# Substitutions in an antibody Fv modelled against GlmS

The starting design was an antibody Fv positioned against glutamine--fructose-6-phosphate aminotransferase (GlmS) from Sulfurisphaera tokodaii. Nothing was measured in the laboratory: all structures and outcomes were computed predictions.

Target: VIEEIKNAERVIVIGAGTSYHAGLYFSIELNRLGINSLPVIASEYYNVRSKKGDLVFAISQSGETIDVLQGIRMMRNSGAKIISLTNVIESAIARESDYKIYMRAGPEIGVAATKTFTTQLASILFILSVLKKENLKKMEK

Starting Fv: VH: QLQLQESGPGLVKPSETLTLTCTVSGGSISSRSYYWVWIRQPPGKGLEWIGHIYYSGRTNYNPSLKSRVTVSVDTSKNQFSLKLNSVAATDTALYYCARTDYGDSGSAFDIWGQGTLVTVSS VL: QSALTQPASVSGSPGQSITISCTGTSSDVGSYNFVSWYQQHPGKAPELMIYKVSNRPSGVSDRFSGSKSGNTASLTISGLQAEDEADYYCSSYAGSYTWVFGGGTKLTVL

Predicted structure:
């Protein structure tokens, strides 16, 4: 997963609602690391023309967010590879992703949206910490 | 409190075009979260999904009706509309508008209008 | 023709539990966790009872529960009450922003 992010021509980060805001943060930090990134509100995925070389980072706690699912289907059909960040093994989004990251949280509770965002952010921070460590190794060489 | 209300003619002649309007009140139709939906129910029968529209104008339709259906939105009037061409007796139904959210917390038709009966008859 | 198969009617006595089935295909119920259930009293619009297979909206009694296995979803009503007498419809996502409904089940409380 880390190598796919580093090697992508562009990282498209797609999410709905609070997942979009987690994705926005991720995209900003990726750009600070020199990784070209575009945050996308899932319901407006039609505004993004994807291509081979793009990597789509799909954020859906349940893995059952229809706008995200339909967005990654369109982008995969245009040649992009898909990484999913979900909390549910064998969800629709996970099954249709090339790479899968699971947060290992318990069952999703619909009224716990704040807890869902915190878990997504923690996973994003972990990915960013690994990417920052890889940058430091490059600089030492 | 978001509410949906259908309006339009109760009677339409065969082969003509049915036009219905749904007025959204207590909230904005210009939402980045919601889709605006048409569903119908023939008398004494079940529900049939017709299609939906996102406020930007993007639509998807039931494949069985797609050749005859147009859904449109007028954000300045907070309304969306159904146009069904070339109607026949089988198009007689209660027509509902509804709302859905395709994000993480939704994926069901959570708010419905009260319905309007449309009869197709000479 | 509905795309999802429900029994035409079911009945039960007050206090009992009943289950309504909703059978689809591997392309809808079998592929997605977007099954919802609607209650419709005579002359009224449908009301959402269950979404995402097993979730209850706020205000819906915990006597209503949902599940699925393979291509079949189920709505279970426990502690049956007279006001539960209504028509019940299932719905499933079928891909490409397309939704399908069941033909409906008339619940009679004896």
């Amino acid at each position: 997963v880390i190598e796919e992010i580093k090697n992508a021509e562009r990282v498209i980060v797609i999410g709905a609602g609070t997942s979009y805001h987690a994705g926005l943060y991720f995209s900003i930090e990726l750009n600070r690391l020199g990784i070209n990134s575009l945050p996308v509100i899932a319901s407006e995925y039609y505004n993004v023309r994807s291509k081979k070389g793009d990597l789509v980072f799909a954020i859906s706690q349940s893995g059952e967010t229809i706008d995200v699912l339909q967005g990654i289907r369109m982008m995969r059909n245009s040649g992009a590879k898909i990484i999913s960040l979900t909390n549910v093994i064998e969800s629709a989004i996970a099954r249709e992703s090339d790479y899968k990251i699971y947060m290992r949280a318990g069952p999703e509770i619909g009224v716990a949206a704040t807890k869902t965002f915190t878990t997504q952010l923690a996973s994003i921070l972990f990915i960013l910490s690994v990417l920052k460590k890889e940058n430091l190794k490059k600089m030492e060489k | 409190q978001l509410q949906l209300q259908e309006s339009g003619p109760g009677l339409v002649k065969p082969s003509e075009t049915l036009t219905l309007t749904c007025t959204v009140s207590g909230g904005s139709i210009s939402s980045r979260s919601y889709y605006w939906v048409w569903i119908r129910q023939p008398p004494g029968k079940g529900l049939e999904w017709i299609g939906h529209i996102y406020y930007s104008g993007r639509t998807n339709y039931n494949p069985s009706l797609k050749s005859r259906v147009t859904v449109s939105v007028d954000t300045s009037k907070n309304q969306f509309s159904l146009k069904l061409n070339s109607v026949a007796a089988t198009d007689t139904a209660l027509y509902y508008c509804a709302r859905t959210d395709y994000g993480d917390s939704g994926s069901a038709f959570d708010i419905w209008g009260q319905g309007t009966l449309v009869t197709v008859s000479s | 023709q509905s795309a999802l198969t429900q029994p035409a009617s079911v009945s039960g006595s007050p206090g009992q539990s009943i289950t309504i089935s909703c059978t689809g295909t591997s392309s809808d119920v079998g592929s997605y966790n977007f099954v919802s259930w609607y209650q419709q009293h005579p002359g009224k619009a449908p009301e959402l009872m269950i979404y995402k297979v097993s979730n209850r909206p706020s205000g819906v009694s915990d006597r209503f529960s949902g599940s699925k296995s393979g291509n079949t979803a189920s709505l279970t009503i426990s502690g049956l009450q007279a006001e539960d007498e209504a028509d019940y419809y299932c719905s499933s996502y079928a891909g490409s922003y397309t939704w399908v409904f069941g033909g409906g089940t008339k619940l009679t409380v004896l």

Binder residues are marked HC (heavy chain) or LC (light chain) and numbered sequentially along each chain. HC Tyr102 and LC Phe34, Tyr93, Tyr97 and Trp99 gathered around target Ile66, while HC Tyr35 and LC Tyr97 hydrogen-bonded to target Asp67. On one side, CDR-H1 and CDR-H2 covered target Ser43 and Glu44; on the other, CDR-L1 reached target Glu64, Arg73 and Arg95. Each step was compared with its parent, the best design up to that point.

## 1. LC N33K

LC Asn33, which lay against target Glu64 and hydrogen-bonded to it, was replaced by lysine. Predicted binding was greatly reduced, and the parent was kept. The Fv could no longer be placed reliably, so the cause is uncertain; lysine may have been too long for this site despite its complementary charge.

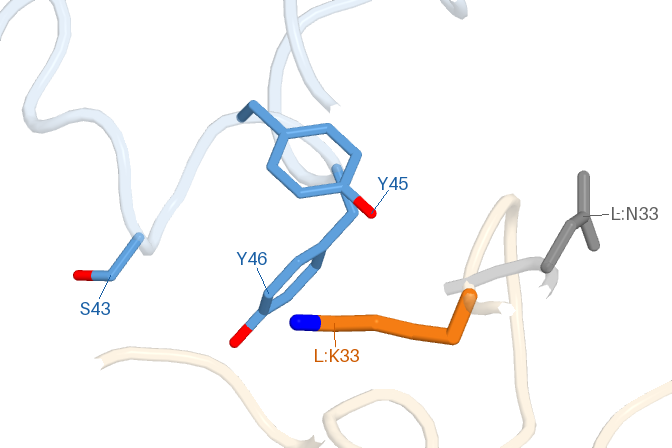
LC N33K with the parent overlaid on the new pose, showing the old side chain in gray, the new in orange, and target Ser43, Tyr45 and Tyr46 in blue. In every panel, a dashed line is a polar contact in that particular model; the text follows the consensus of the predictions, so the two can differ.

## 2. HC H52Y and LC F34L

HC His52 had no stable target contact, whereas LC Phe34 rested on target Glu64, Thr65 and Ile66. The pair of substitutions was slightly favored by the calculation and carried forward. HC Tyr52 remained unengaged, and LC Leu34 kept target Glu64 and Ile66, suggesting that a smaller hydrophobic group sufficed. Nearby, LC Tyr32 shifted its packing from target Arg73 to Ala92, and the bond from LC Asn33 to target Glu64 became a backbone hydrogen bond.

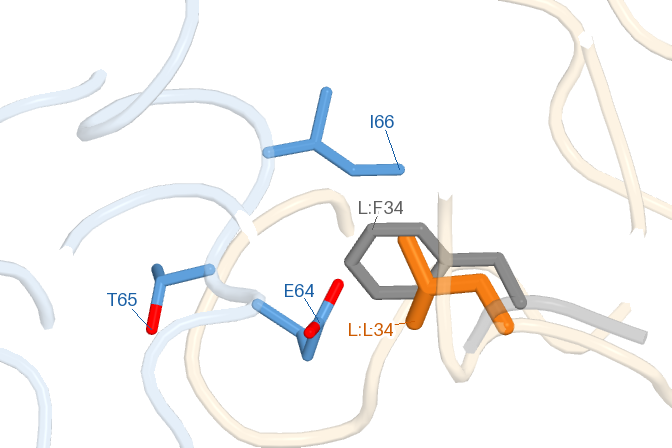
LC F34L with target Glu64, Thr65 and Ile66.

## 3. HC R32K and LC Y93M

HC Arg32 touched target Ile41 and made a backbone hydrogen bond to Ser43; LC Tyr93 touched target Ile66 and hydrogen-bonded to Gln70. Predicted affinity decreased sharply, and both substitutions were dropped. HC Lys32 formed a salt bridge with target Glu44 but left Ile41, LC Met93 kept only target Ile66, and HC Tyr54 lost its hold on target Glu44. These losses may have outweighed the gains, although neither substitution can be blamed individually.

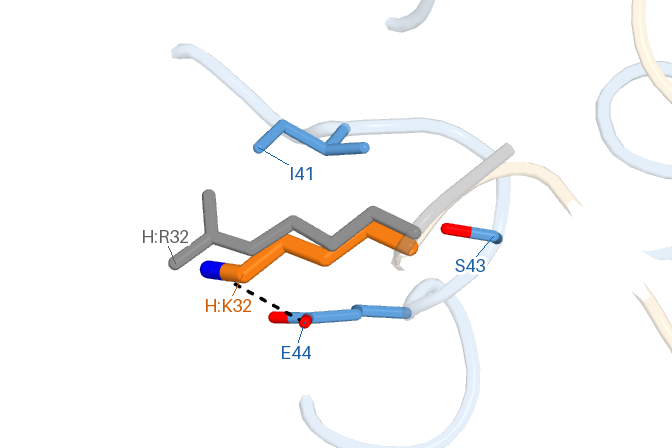
HC R32K with target Ile41, Ser43 and Glu44.

## 4. HC Y52N

HC Tyr52, a CDR-H2 residue without a persistent target partner, became asparagine. Predicted binding was essentially unchanged, so the parent stood. HC Asn52 also found no partner, which probably explains the tolerance, although HC Asp104 gained hydrogen bonds to target Gln61 and Ser62.

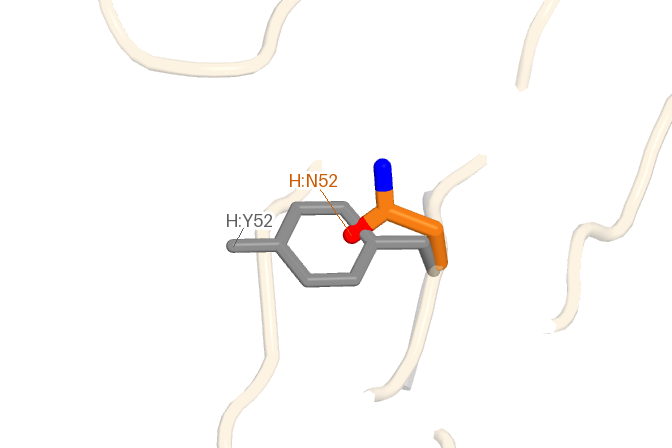
HC Y52N, with no target residue near enough to be drawn.

## 5. LC S31E and LC Y93F

LC Ser31 made a backbone hydrogen bond to target Arg95, and LC Tyr93 contacted target Ile66 and Gln70. Their replacement was predicted to be harmless but was not adopted. LC Glu31 kept the backbone bond and added a salt bridge to target Arg73, possibly offset by repulsion from target Glu96. LC Phe93 still covered target Ile66 but lacked the hydroxyl needed to bond to Gln70.

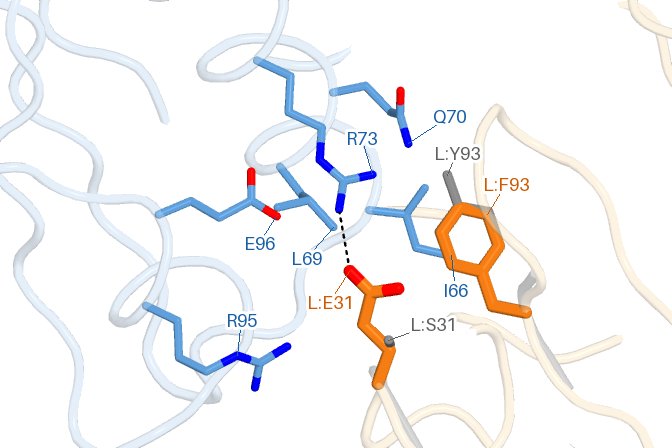
LC S31E and Y93F with target Ile66, Leu69, Gln70, Arg73, Arg95 and Glu96.

## 6. HC S33T and HC Y52H

Neither HC Ser33 in CDR-H1 nor HC Tyr52, here returned to histidine, engaged the target consistently. Predicted binding was improved, and this variant became the parent. The new residues made no stable target contacts either, so the contacts do not explain the gain.

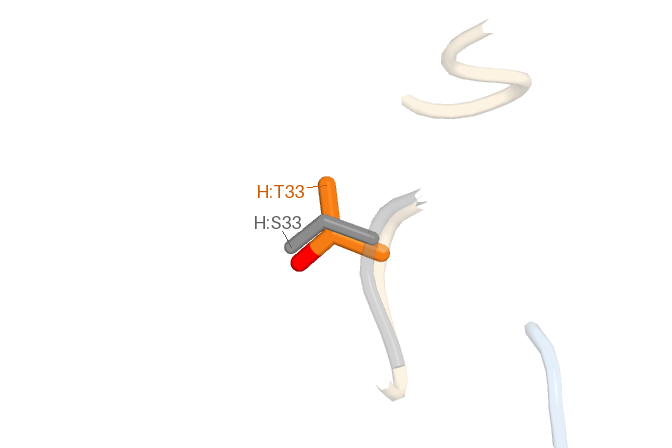
HC S33T, with no target residue close enough to show.

## 7. HC Y35K

HC Tyr35, which leaned on target Asp67 and hydrogen-bonded to it, was changed to lysine. The substitution was disfavored by the calculation and discarded. HC Lys35 formed no lasting contact, and HC Tyr54 traded its hydrogen bonds to target Ser43 and Glu44 for one to Asp67. The rigid ring probably positioned a donor at the carboxylate in a way that flexible lysine could not.

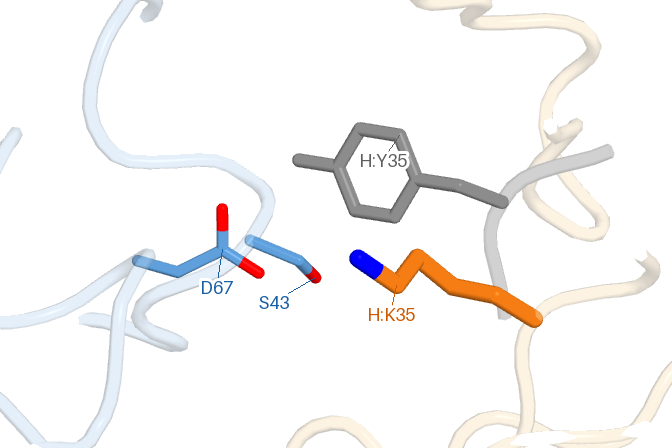
HC Y35K with target Ser43 and Asp67.

## 8. HC T33S and HC T100L

HC Thr33 and the CDR-H3 residue HC Thr100 both lacked stable target contacts. Replacing them was predicted to be harmful, and the parent was retained. Neither new side chain engaged the target, but HC Tyr102 lost its backbone-to-backbone hydrogen bonds with target Ile66 and Asp67. Leucine may have reshaped CDR-H3, though the reversion at HC 33 could also have contributed.

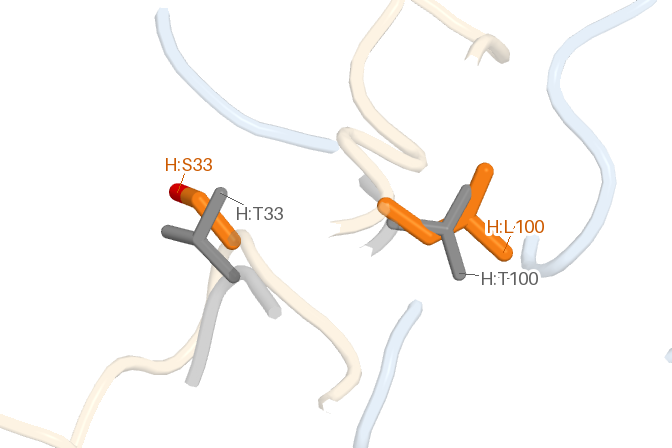
HC T33S and T100L, with no target residue within drawing range.

## 9. HC S56R, HC D104E and HC S107V

HC Ser56 had no regular partner, HC Asp104 hydrogen-bonded to target Ser19, Ser60 and Thr65, and HC Ser107 grazed target Ile66. Predicted affinity increased, and all three substitutions entered the parent. HC Arg56 lay against target Glu44 and formed a salt bridge with it. HC Glu104 kept the bonds to target Ser19 and Thr65, rested on Ser60 and bonded to the Gln61 backbone, while HC Val107 made no stable contact. Charge pairing and the longer reach of glutamate are both plausible contributors.

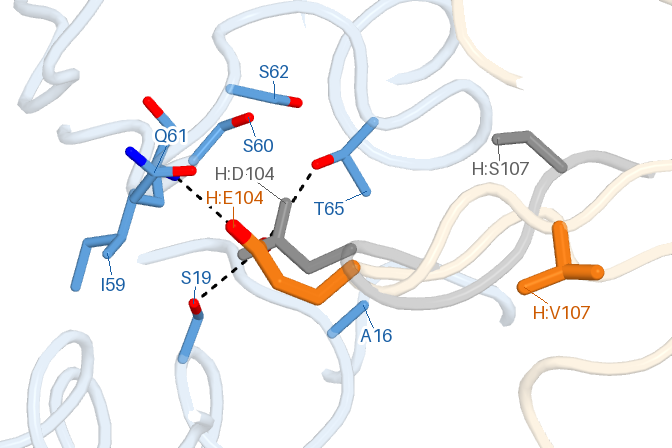
HC D104E and S107V with target residues including Ser19, Ser60, Gln61 and Thr65.

## 10. HC R32L, HC Y54L and LC S31W

HC Arg32 contacted target Ile41 and Ser43, HC Tyr54 packed against and hydrogen-bonded to target Ser43 and Glu44, and LC Ser31 bonded to target Arg95. Predicted binding was about the same, leaving the parent in place. HC Leu32 preserved the arginine's contacts, but HC Leu54 only brushed its partners. LC Trp31 added packing on target Arg95 and Glu96 and a hydrogen bond to the latter, perhaps compensating.

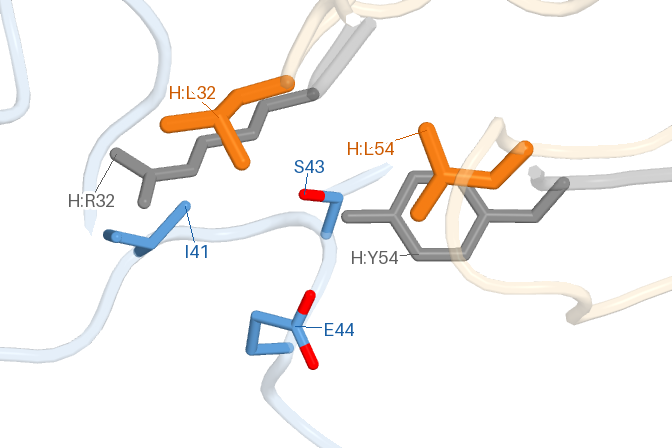
HC R32L and Y54L with target Ile41, Ser43 and Glu44.

## 11. HC R56S, HC V107S and LC S96D

HC Arg56 paired with target Glu44, HC Val107 had no stable partner, and LC Ser96 skimmed target Gln70 and Arg73. The calculation disfavored the combination, which was set aside. HC Ser56 hydrogen-bonded to target Tyr46, while HC Ser107 and LC Asp96 made only glancing contact with target Ile66 and Gln70, respectively. Loss of the salt bridge is a likely cause, though it was not isolated.

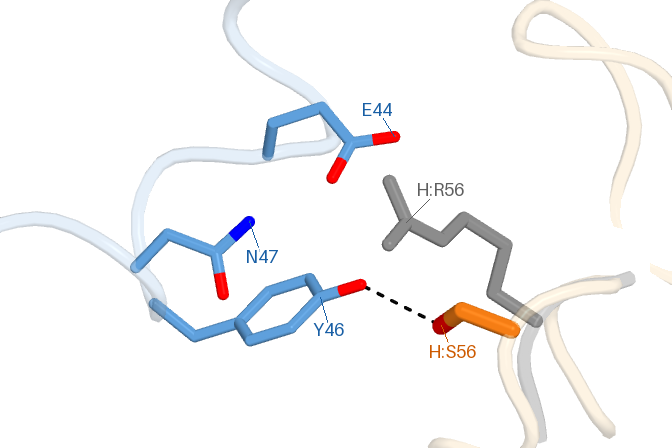
HC R56S with target Glu44, Tyr46 and Asn47.

## 12. HC R32Y

HC Arg32, lying on target Ile41 with a backbone hydrogen bond to Ser43, became tyrosine. The change was predicted to be harmless, and the parent was kept. HC Tyr32 reproduced both contacts, suggesting that packing mattered more here than positive charge.

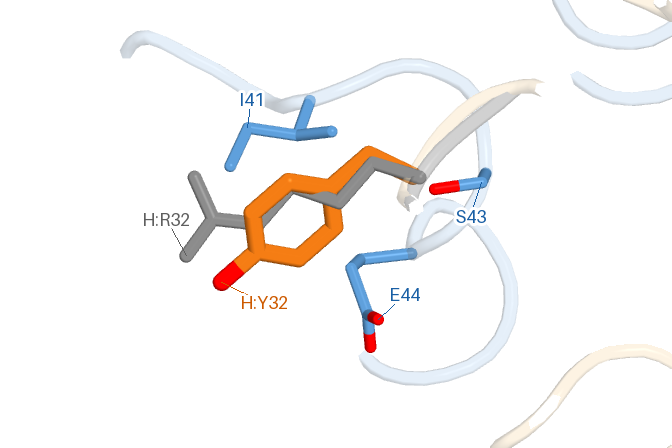
HC R32Y with target Ile41, Ser43 and Glu44.

## 13. HC R32Y, HC A108Y and HC I111Y

Tyrosine again replaced HC Arg32 beside target Ile41 and Ser43, and also replaced HC Ala108 and Ile111, which had no stable target contacts. Predicted binding was reduced, and none was retained. HC Tyr32 kept the existing contacts, HC Tyr108 reached target Ile66, and HC Tyr111 stayed unengaged. Because HC R32Y alone had been neutral, the cost probably came from CDR-H3, where added bulk may have strained the loop.

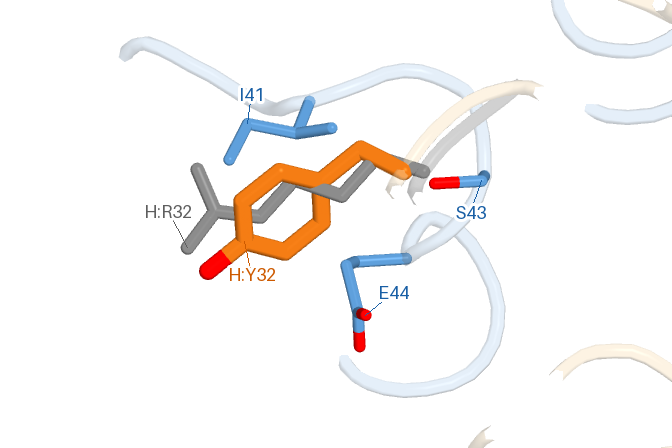
HC R32Y beside target Ile41, Ser43 and Glu44.

## 14. HC T33S, HC R56S and HC V107S

In the parent, HC Thr33 lightly touched target Ala16 and Gly17, HC Arg56 paired with target Glu44, and HC Val107 was unengaged. Predicted affinity decreased when all three reverted to serine, so the parent stood. HC Ser33 and Ser56 had no stable contacts, and HC Ser107 grazed target Ile66. As in step 11, the missing salt bridge may have been responsible, but HC 56 and 107 always changed together.

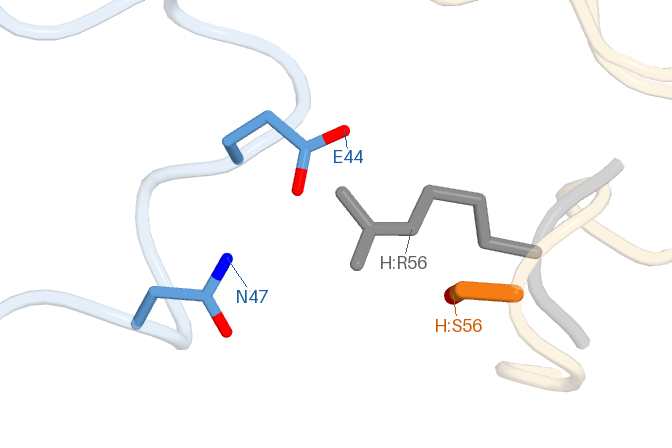
HC R56S with target Glu44 and Asn47.

## The best design and what the predictions favor

The best design arose in step 9 and carried HC S33T, S56R, D104E and S107V with LC F34L. Its predicted binding was greatly improved over the start, and its interface was modelled with confidence.

Final Fv: VH: QLQLQESGPGLVKPSETLTLTCTVSGGSISSRTYYWVWIRQPPGKGLEWIGHIYYRGRTNYNPSLKSRVTVSVDTSKNQFSLKLNSVAATDTALYYCARTDYGESGVAFDIWGQGTLVTVSS VL: QSALTQPASVSGSPGQSITISCTGTSSDVGSYNLVSWYQQHPGKAPELMIYKVSNRPSGVSDRFSGSKSGNTASLTISGLQAEDEADYYCSSYAGSYTWVFGGGTKLTVL

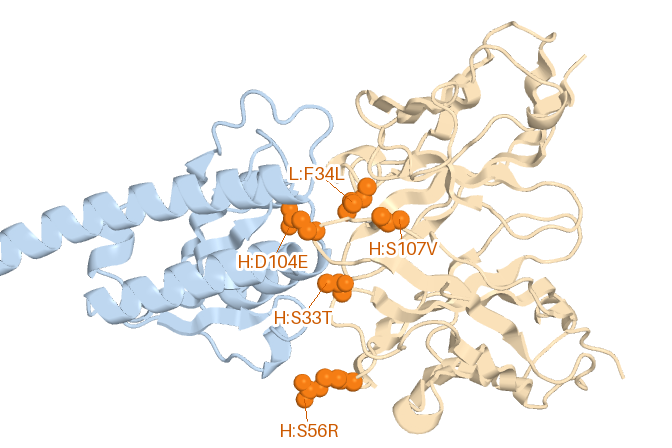
The whole final complex, with the target in pale blue, the binder in pale orange and side chains that differ from the start as orange spheres.

The predictions favor a hydrophobic collar around target Ile66, supplied by HC Tyr102 and LC Leu34, Tyr93, Tyr97 and Trp99, with tyrosine hydroxyls at HC 35 and LC 97 serving target Asp67. They also favor the combination that placed arginine at HC 56, beside HC Tyr54 and opposite target Glu44, and glutamate at HC 104 among target Ser19, Ser60, Gln61 and Thr65. HC 32 appears to need a side chain that covers target Ile41, whether charged or not, and LC 33 is best left as a compact asparagine against target Glu64.

The calculations argue against lysine at LC 33 or HC 35, even though both face acidic residues. They also disfavor HC R32K paired with LC Y93M, and the combinations that removed HC Arg56 or enlarged HC 100, 108 and 111 in CDR-H3.